Target, polyhydroxyalkanoic acid synthase from Alphaproteobacteria: MGSPISVDLPHKLGAAEARRRIQNGIGGLDRHLPAGARAEHHWSGERMNLKVVALGQEVSATIDVEETYVRVQVQLPPFLSFFGSTIEGLLRRHGTELLEDRSGGRRSG

Starting design, a 74-residue minibinder: SAAFVKALIPVIAIVLSYILVLNYDIVNGGGDSEEAERARRELFERLTKEVQEELEKPFEEFLKELEAEAEENN

The site is a long, mostly hydrophobic groove formed by the target's strands and helices. The binder's first helix runs along it, from target F79 and F83 at one end to target H11, R21 and R102 at the other. Its second helix lies alongside, against target F82, T86, L90 and H94.

Every structure and outcome here is computed, and none is confirmed by experiment. Each round starts from the running best and is compared with it, and its mutations are dropped unless I say they are kept.

In round 1, modeling suggests that Y18T+I26D costs the binder affinity. Both sit on the first helix, where Y18 hydrogen-bonds to the backbone of target G25 and L29, and I26 nestles among target H11, L13, A18 and I22. The variant cannot be placed reliably. Putting a carboxylate in that largely nonpolar pocket is a plausible cause, though neither mutation is tested alone.

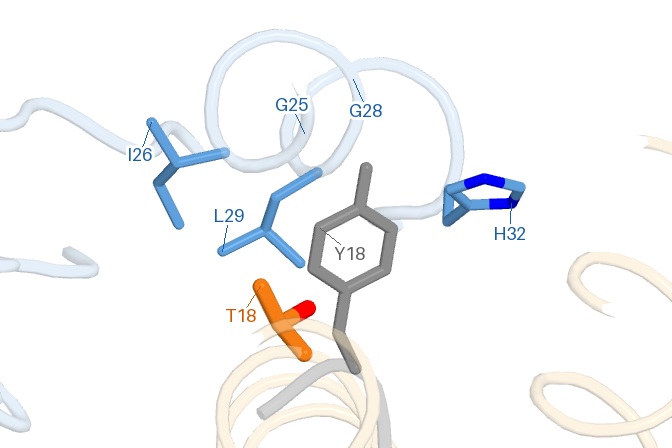
Y18T laid onto the earlier pose near target G25, L29 and H32, with the old side chain gray, the new one orange and target residues blue. Here and below, any dashes link polar atoms that lie close in one sampled model; some don't hold up in repeat predictions, and the text doesn't count them.

Round 2 changes the binder by I19F+V27Y, and the predicted result is impaired binding. Binder I19 points into the groove at target V72, while V27 meets target H11 and L99. The rings may be too bulky for these spaces, but the variant's pose is too uncertain to tell.

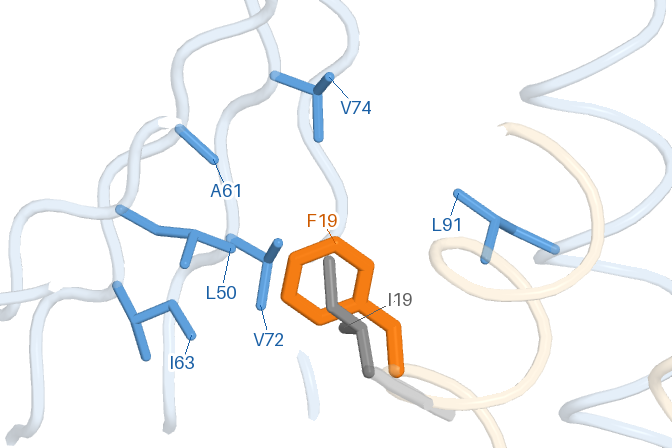
I19F among target L50, I63, V72, V74 and L91.

I'd call round 3, A7G+F44L, neutral for predicted binding. Binder position 7 only grazes target L55 with either residue, and on the second helix L44 rests against target H32 as F44 does. That contact apparently needs no aromatic ring.

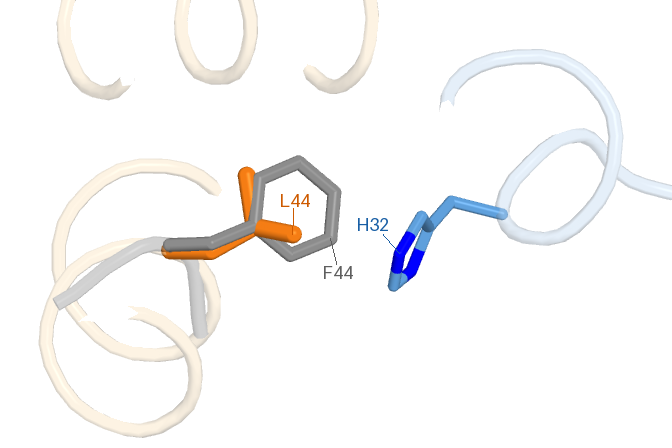
F44L beside target H32.

My read on round 4, Y18A+N28V: probably no real difference in computed affinity. Binder A18 gives up the tyrosine's hydrogen bonds and touches only target L29. V28 stays against target R102 without hydrogen-bonding to it. These bonds seem dispensable, although shifted contacts at binder A7 and V11 may compensate.

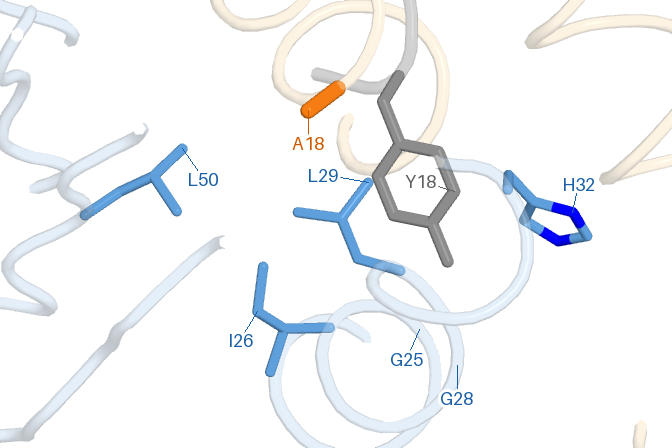
Y18A near target G25, I26, L29 and H32.

With G29E+G30Y in round 5, modeling suggests a large loss of affinity. Both glycines lie in the loop between the binder's helices and merely brush target R21, and the variant has no dependable pose. Contacts don't explain the drop; the turn may need backbone angles that glycine adopts most easily.

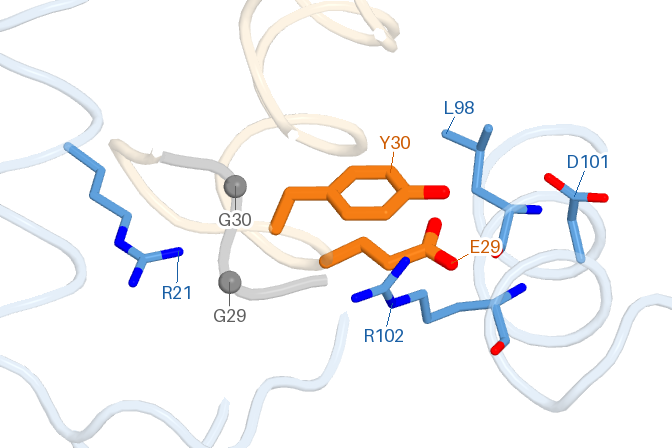
G29E+G30Y laid onto the earlier pose near target R21, L98, D101 and R102.

Round 6 brings Y18F+V51I, and weaker predicted binding follows. The first mutation removes the hydroxyl that bonds to the target backbone, and the second enlarges a second-helix residue facing target L90. The new placement is uncertain, and since round 4 tolerates losing that hydroxyl, the cause remains unclear.

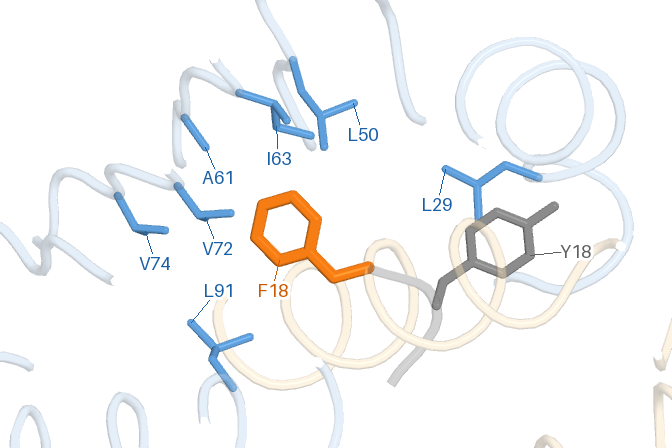
Y18F with target L29, L50, I63 and V72.

I'd call round 7, I19E+Y24R, a heavy loser for predicted binding. Before mutation, binder I19 contacts target V72 and Y24 lies on target L98; afterward, no reliable pose emerges. Both nonpolar contacts receive a charge, and stripping water from a glutamate deep in the groove is likely to be expensive.

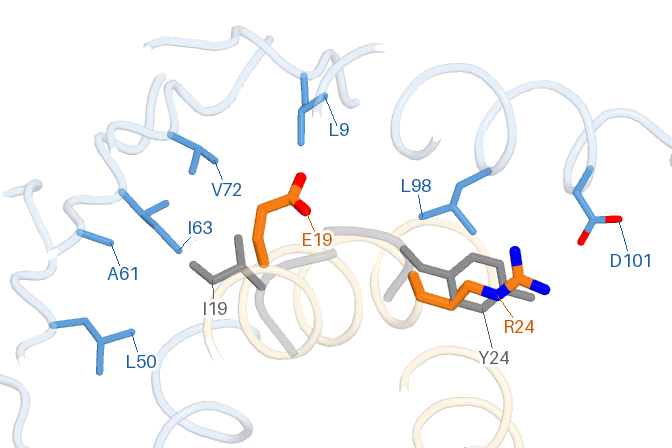
I19E+Y24R laid onto the earlier pose near target L9, L50, V72, L98 and D101.

For round 8, N28V+G30A, I expect no real difference in affinity. Binder V28 again loses the hydrogen bond to target R102, while the backbones of V27 and A30 gain bonds to target R102 and R21, respectively. The loop thus appears to accept a small side chain at position 30.

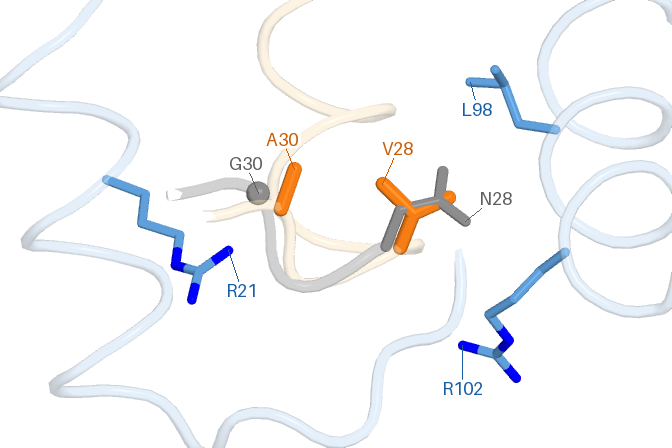
N28V+G30A beside target R21, L98 and R102.

Modeling of round 9, L22V+D25A, suggests the binder retains its affinity. Binder V22 keeps contact with target I26 and trades target G25 for I22. At binder position 25, the backbone hydrogen bond to target R21 fades to a light touch. A smaller hydrophobic residue seems adequate at 22.

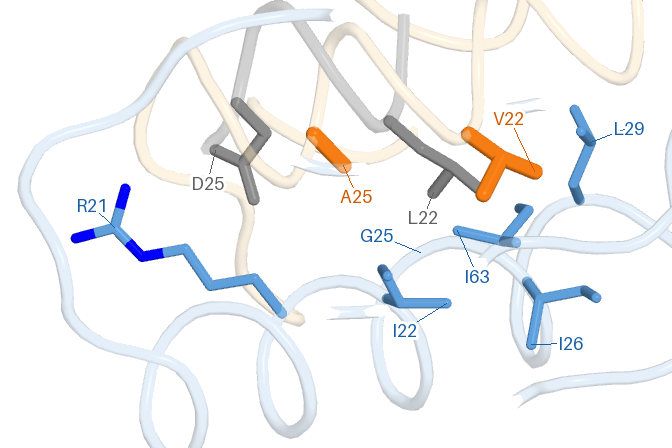
L22V+D25A near target R21, I22, G25 and I26.

Round 10 changes the binder by F4M+F62K, and predicted binding is enhanced. Early in the first helix, F4 hardly reaches target L55, whereas M4 settles against target Q57 and F79. On the second helix, K62 keeps the contact with target F82. Flexible methionine may fit this end of the groove better, but the two effects cannot be separated. Both mutations enter the running best.

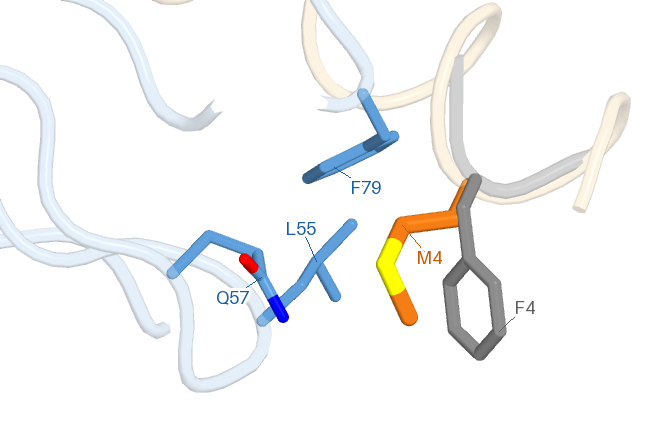
F4M beside target L55, Q57 and F79.

I'd call Y18E, alone in round 11, neutral for modeled binding. Binder E18 retains only the contact with target L29, while L22 picks up target I22. For all its contacts, the tyrosine appears to offer no net advantage over glutamate.

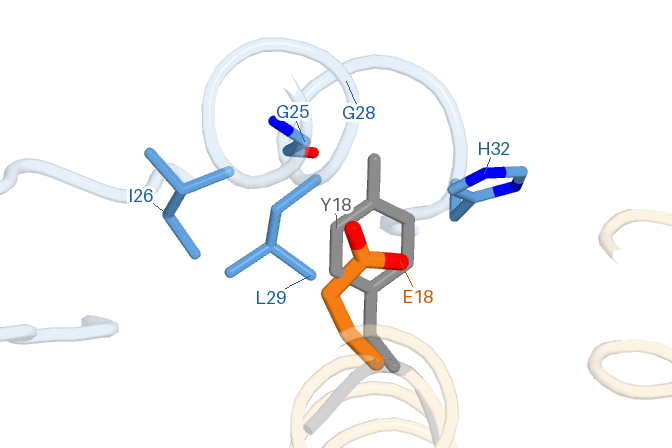
Y18E near target G25, I26, L29 and H32.

My read on round 12, I14Q+L20K: predicted affinity is probably unchanged. Binder Q14 stays against target L33 and swaps packing on target H32 for a bond to its backbone. K20 gives up the leucine's contacts with target L91 and H94 but bonds to the backbone of target L90. Long polar side chains may recover in hydrogen bonding what they lose in packing.

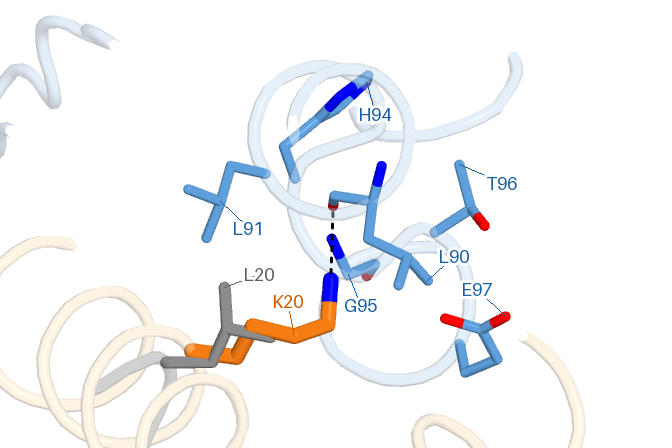
L20K near target L90, L91, H94 and E97.

In round 13, modeling suggests the binder loses affinity upon L20H+K62E. Binder H20 preserves the contacts with target L91 and H94 and adds a bond to the target L90 backbone. E62, however, lets go of target F82, and binder V27 loses target L99. I suspect position 62, since phenylalanine and lysine both offer a ring more nonpolar surface than glutamate does, but the histidine may contribute.

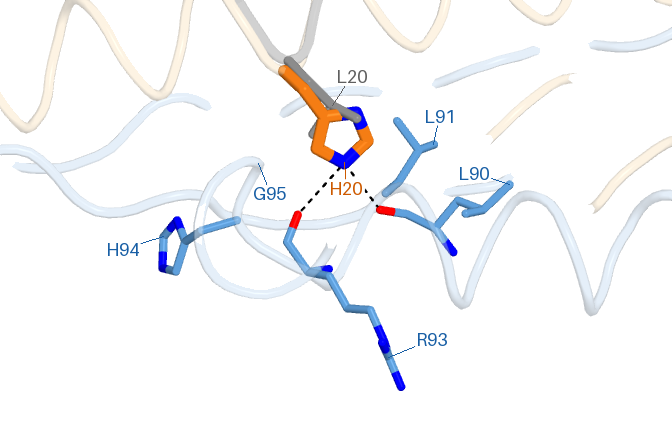
L20H near target L90, L91, R93 and H94.

Round 14 introduces N23Y, and what follows is a large enhancement of predicted binding. Late in the first helix, N23 touches only target L9. Y23 reaches target L9, P10, V70, G95 and L98 and hydrogen-bonds to the backbone of target P10. The ring presumably fills a pocket that asparagine leaves mostly empty, with a partner available for its hydroxyl. This single mutation earns the credit and joins the running best.

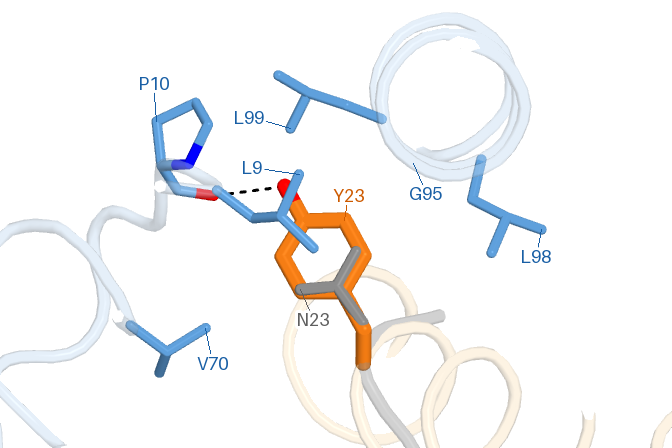
N23Y among target L9, P10, V70, G95 and L98.

I'd call round 15, L16S+L55A, a loser by a wide margin for predicted binding. Binder L16 lies against target I87, L90 and L91, whereas S16 only skims I87 and L91. On the second helix, shortening binder L55 keeps target F83 but loses target I87. Together the mutations probably strip too much hydrophobic cover from the same target helix.

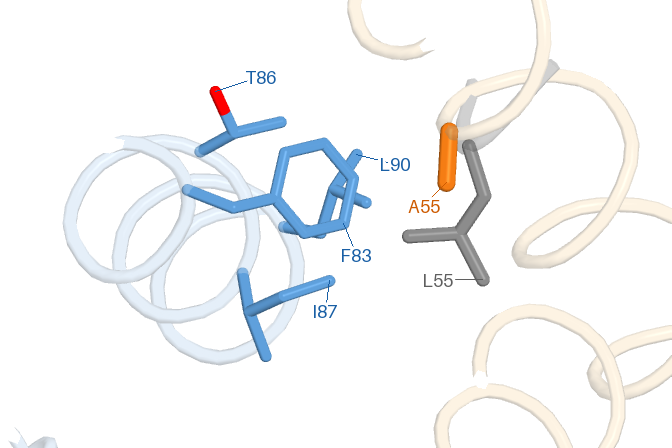
L55A near target F83, T86, I87 and L90.

My read on round 16, L16F+E54W: probably a large loss in computed affinity. Binder F16 keeps target I87 and L91 but loses L90. W54 still touches target L90 but forfeits the glutamate's salt bridge to target R93 and hydrogen bond to target H94. Binder M4 and V5 also shed contacts, so the added bulk may be displacing the first helix.

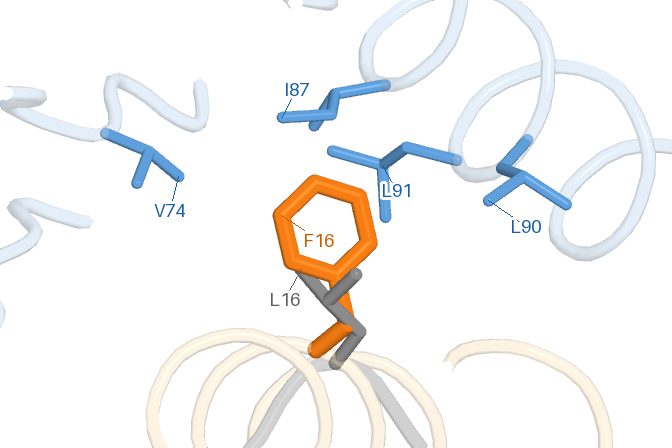
L16F among target V74, I87, L90 and L91.

In round 17, modeling suggests that Y18E+P58T gains the binder affinity. Binder E18 stays against target I26 and L29, without the tyrosine's bond to the target G27 backbone. On the second helix, T58 keeps the proline's contacts with target F83 and T86, adds target F82 and hydrogen-bonds to T86. Y18E alone is neutral in round 11, which points to P58T, although that comparison predates Y23. Both mutations are kept.

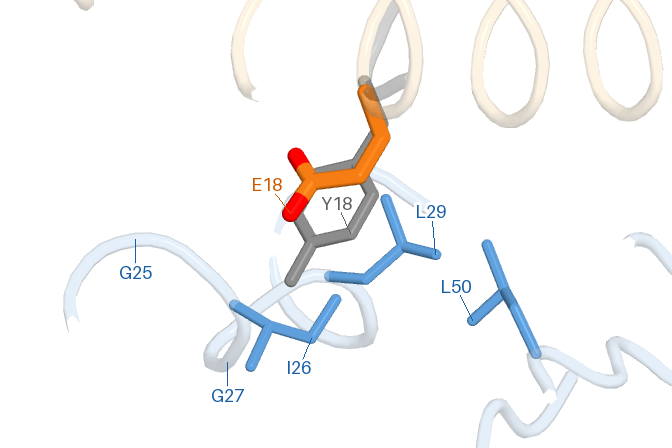
Y18E near target I26, G27, L29 and L50.

Round 18 changes the binder by T58V, with no net effect on predicted binding. Valine has nearly the shape of threonine and touches the same target F82, F83 and T86 without the hydrogen bond. Fit, or relief from proline in a helix, therefore seems to matter more than the hydroxyl.

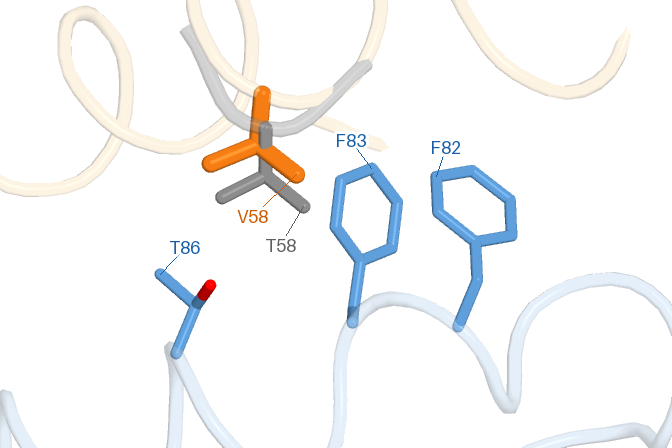
T58V beside target F82, F83 and T86.

I'd call round 19, E18Y+T58L, a loser for modeled binding. Binder Y18 regains its bond to the target G27 backbone and touches target L50, while L58 loses target F82. Binder V15, L22 and V27 also give up contacts. Leucine may suit position 58 less well than compact, beta-branched threonine and valine, though the returning tyrosine could share the blame.

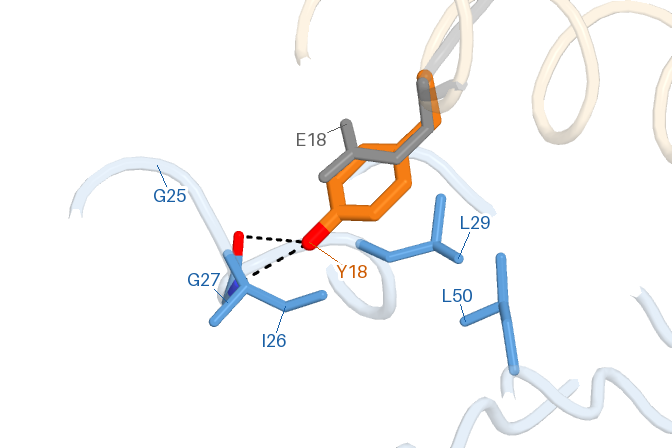
E18Y near target I26, G27, L29 and L50.

The overall best is the round 17 design. It carries F4M+Y18E+N23Y+P58T+F62K, has a confidently modeled interface, and is predicted to bind far better than the start.

Its sequence: SAAMVKALIPVIAIVLSEILVLYYDIVNGGGDSEEAERARRELFERLTKEVQEELEKTFEEKLKELEAEAEENN

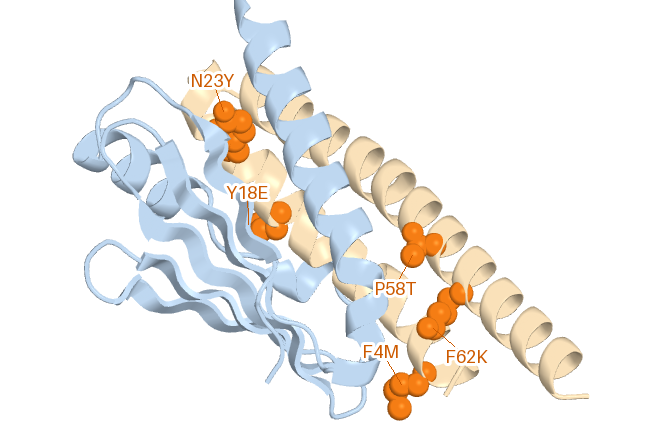
The final complex, with the target pale blue, the binder pale orange and the side chains that differ from the start as orange spheres.

The predictions favor a binder whose first helix lines the groove with hydrophobic side chains and places a tyrosine at 23, in the pocket around target L9, P10 and V70. That is the clearest single effect. Paired mutations also support medium-sized aliphatic residues at binder 16, 19, 26 and 55, and methionine at 4 together with lysine at 62. At binder 58, threonine or valine suits the patch formed by target F82, F83 and T86. Binder 14, 18, 20, 22, 28 and 44 allow some variation, and several hydrogen bonds can go at little predicted cost.

What to avoid rests on paired mutations and is less certain for any one site. The predictions disfavor acidic residues at binder 19, 26 and 62, shrinking 16 and 55 together, adding aromatic bulk at 16 and 54 or at 19 and 27, and replacing both loop glycines, 29 and 30, with large side chains.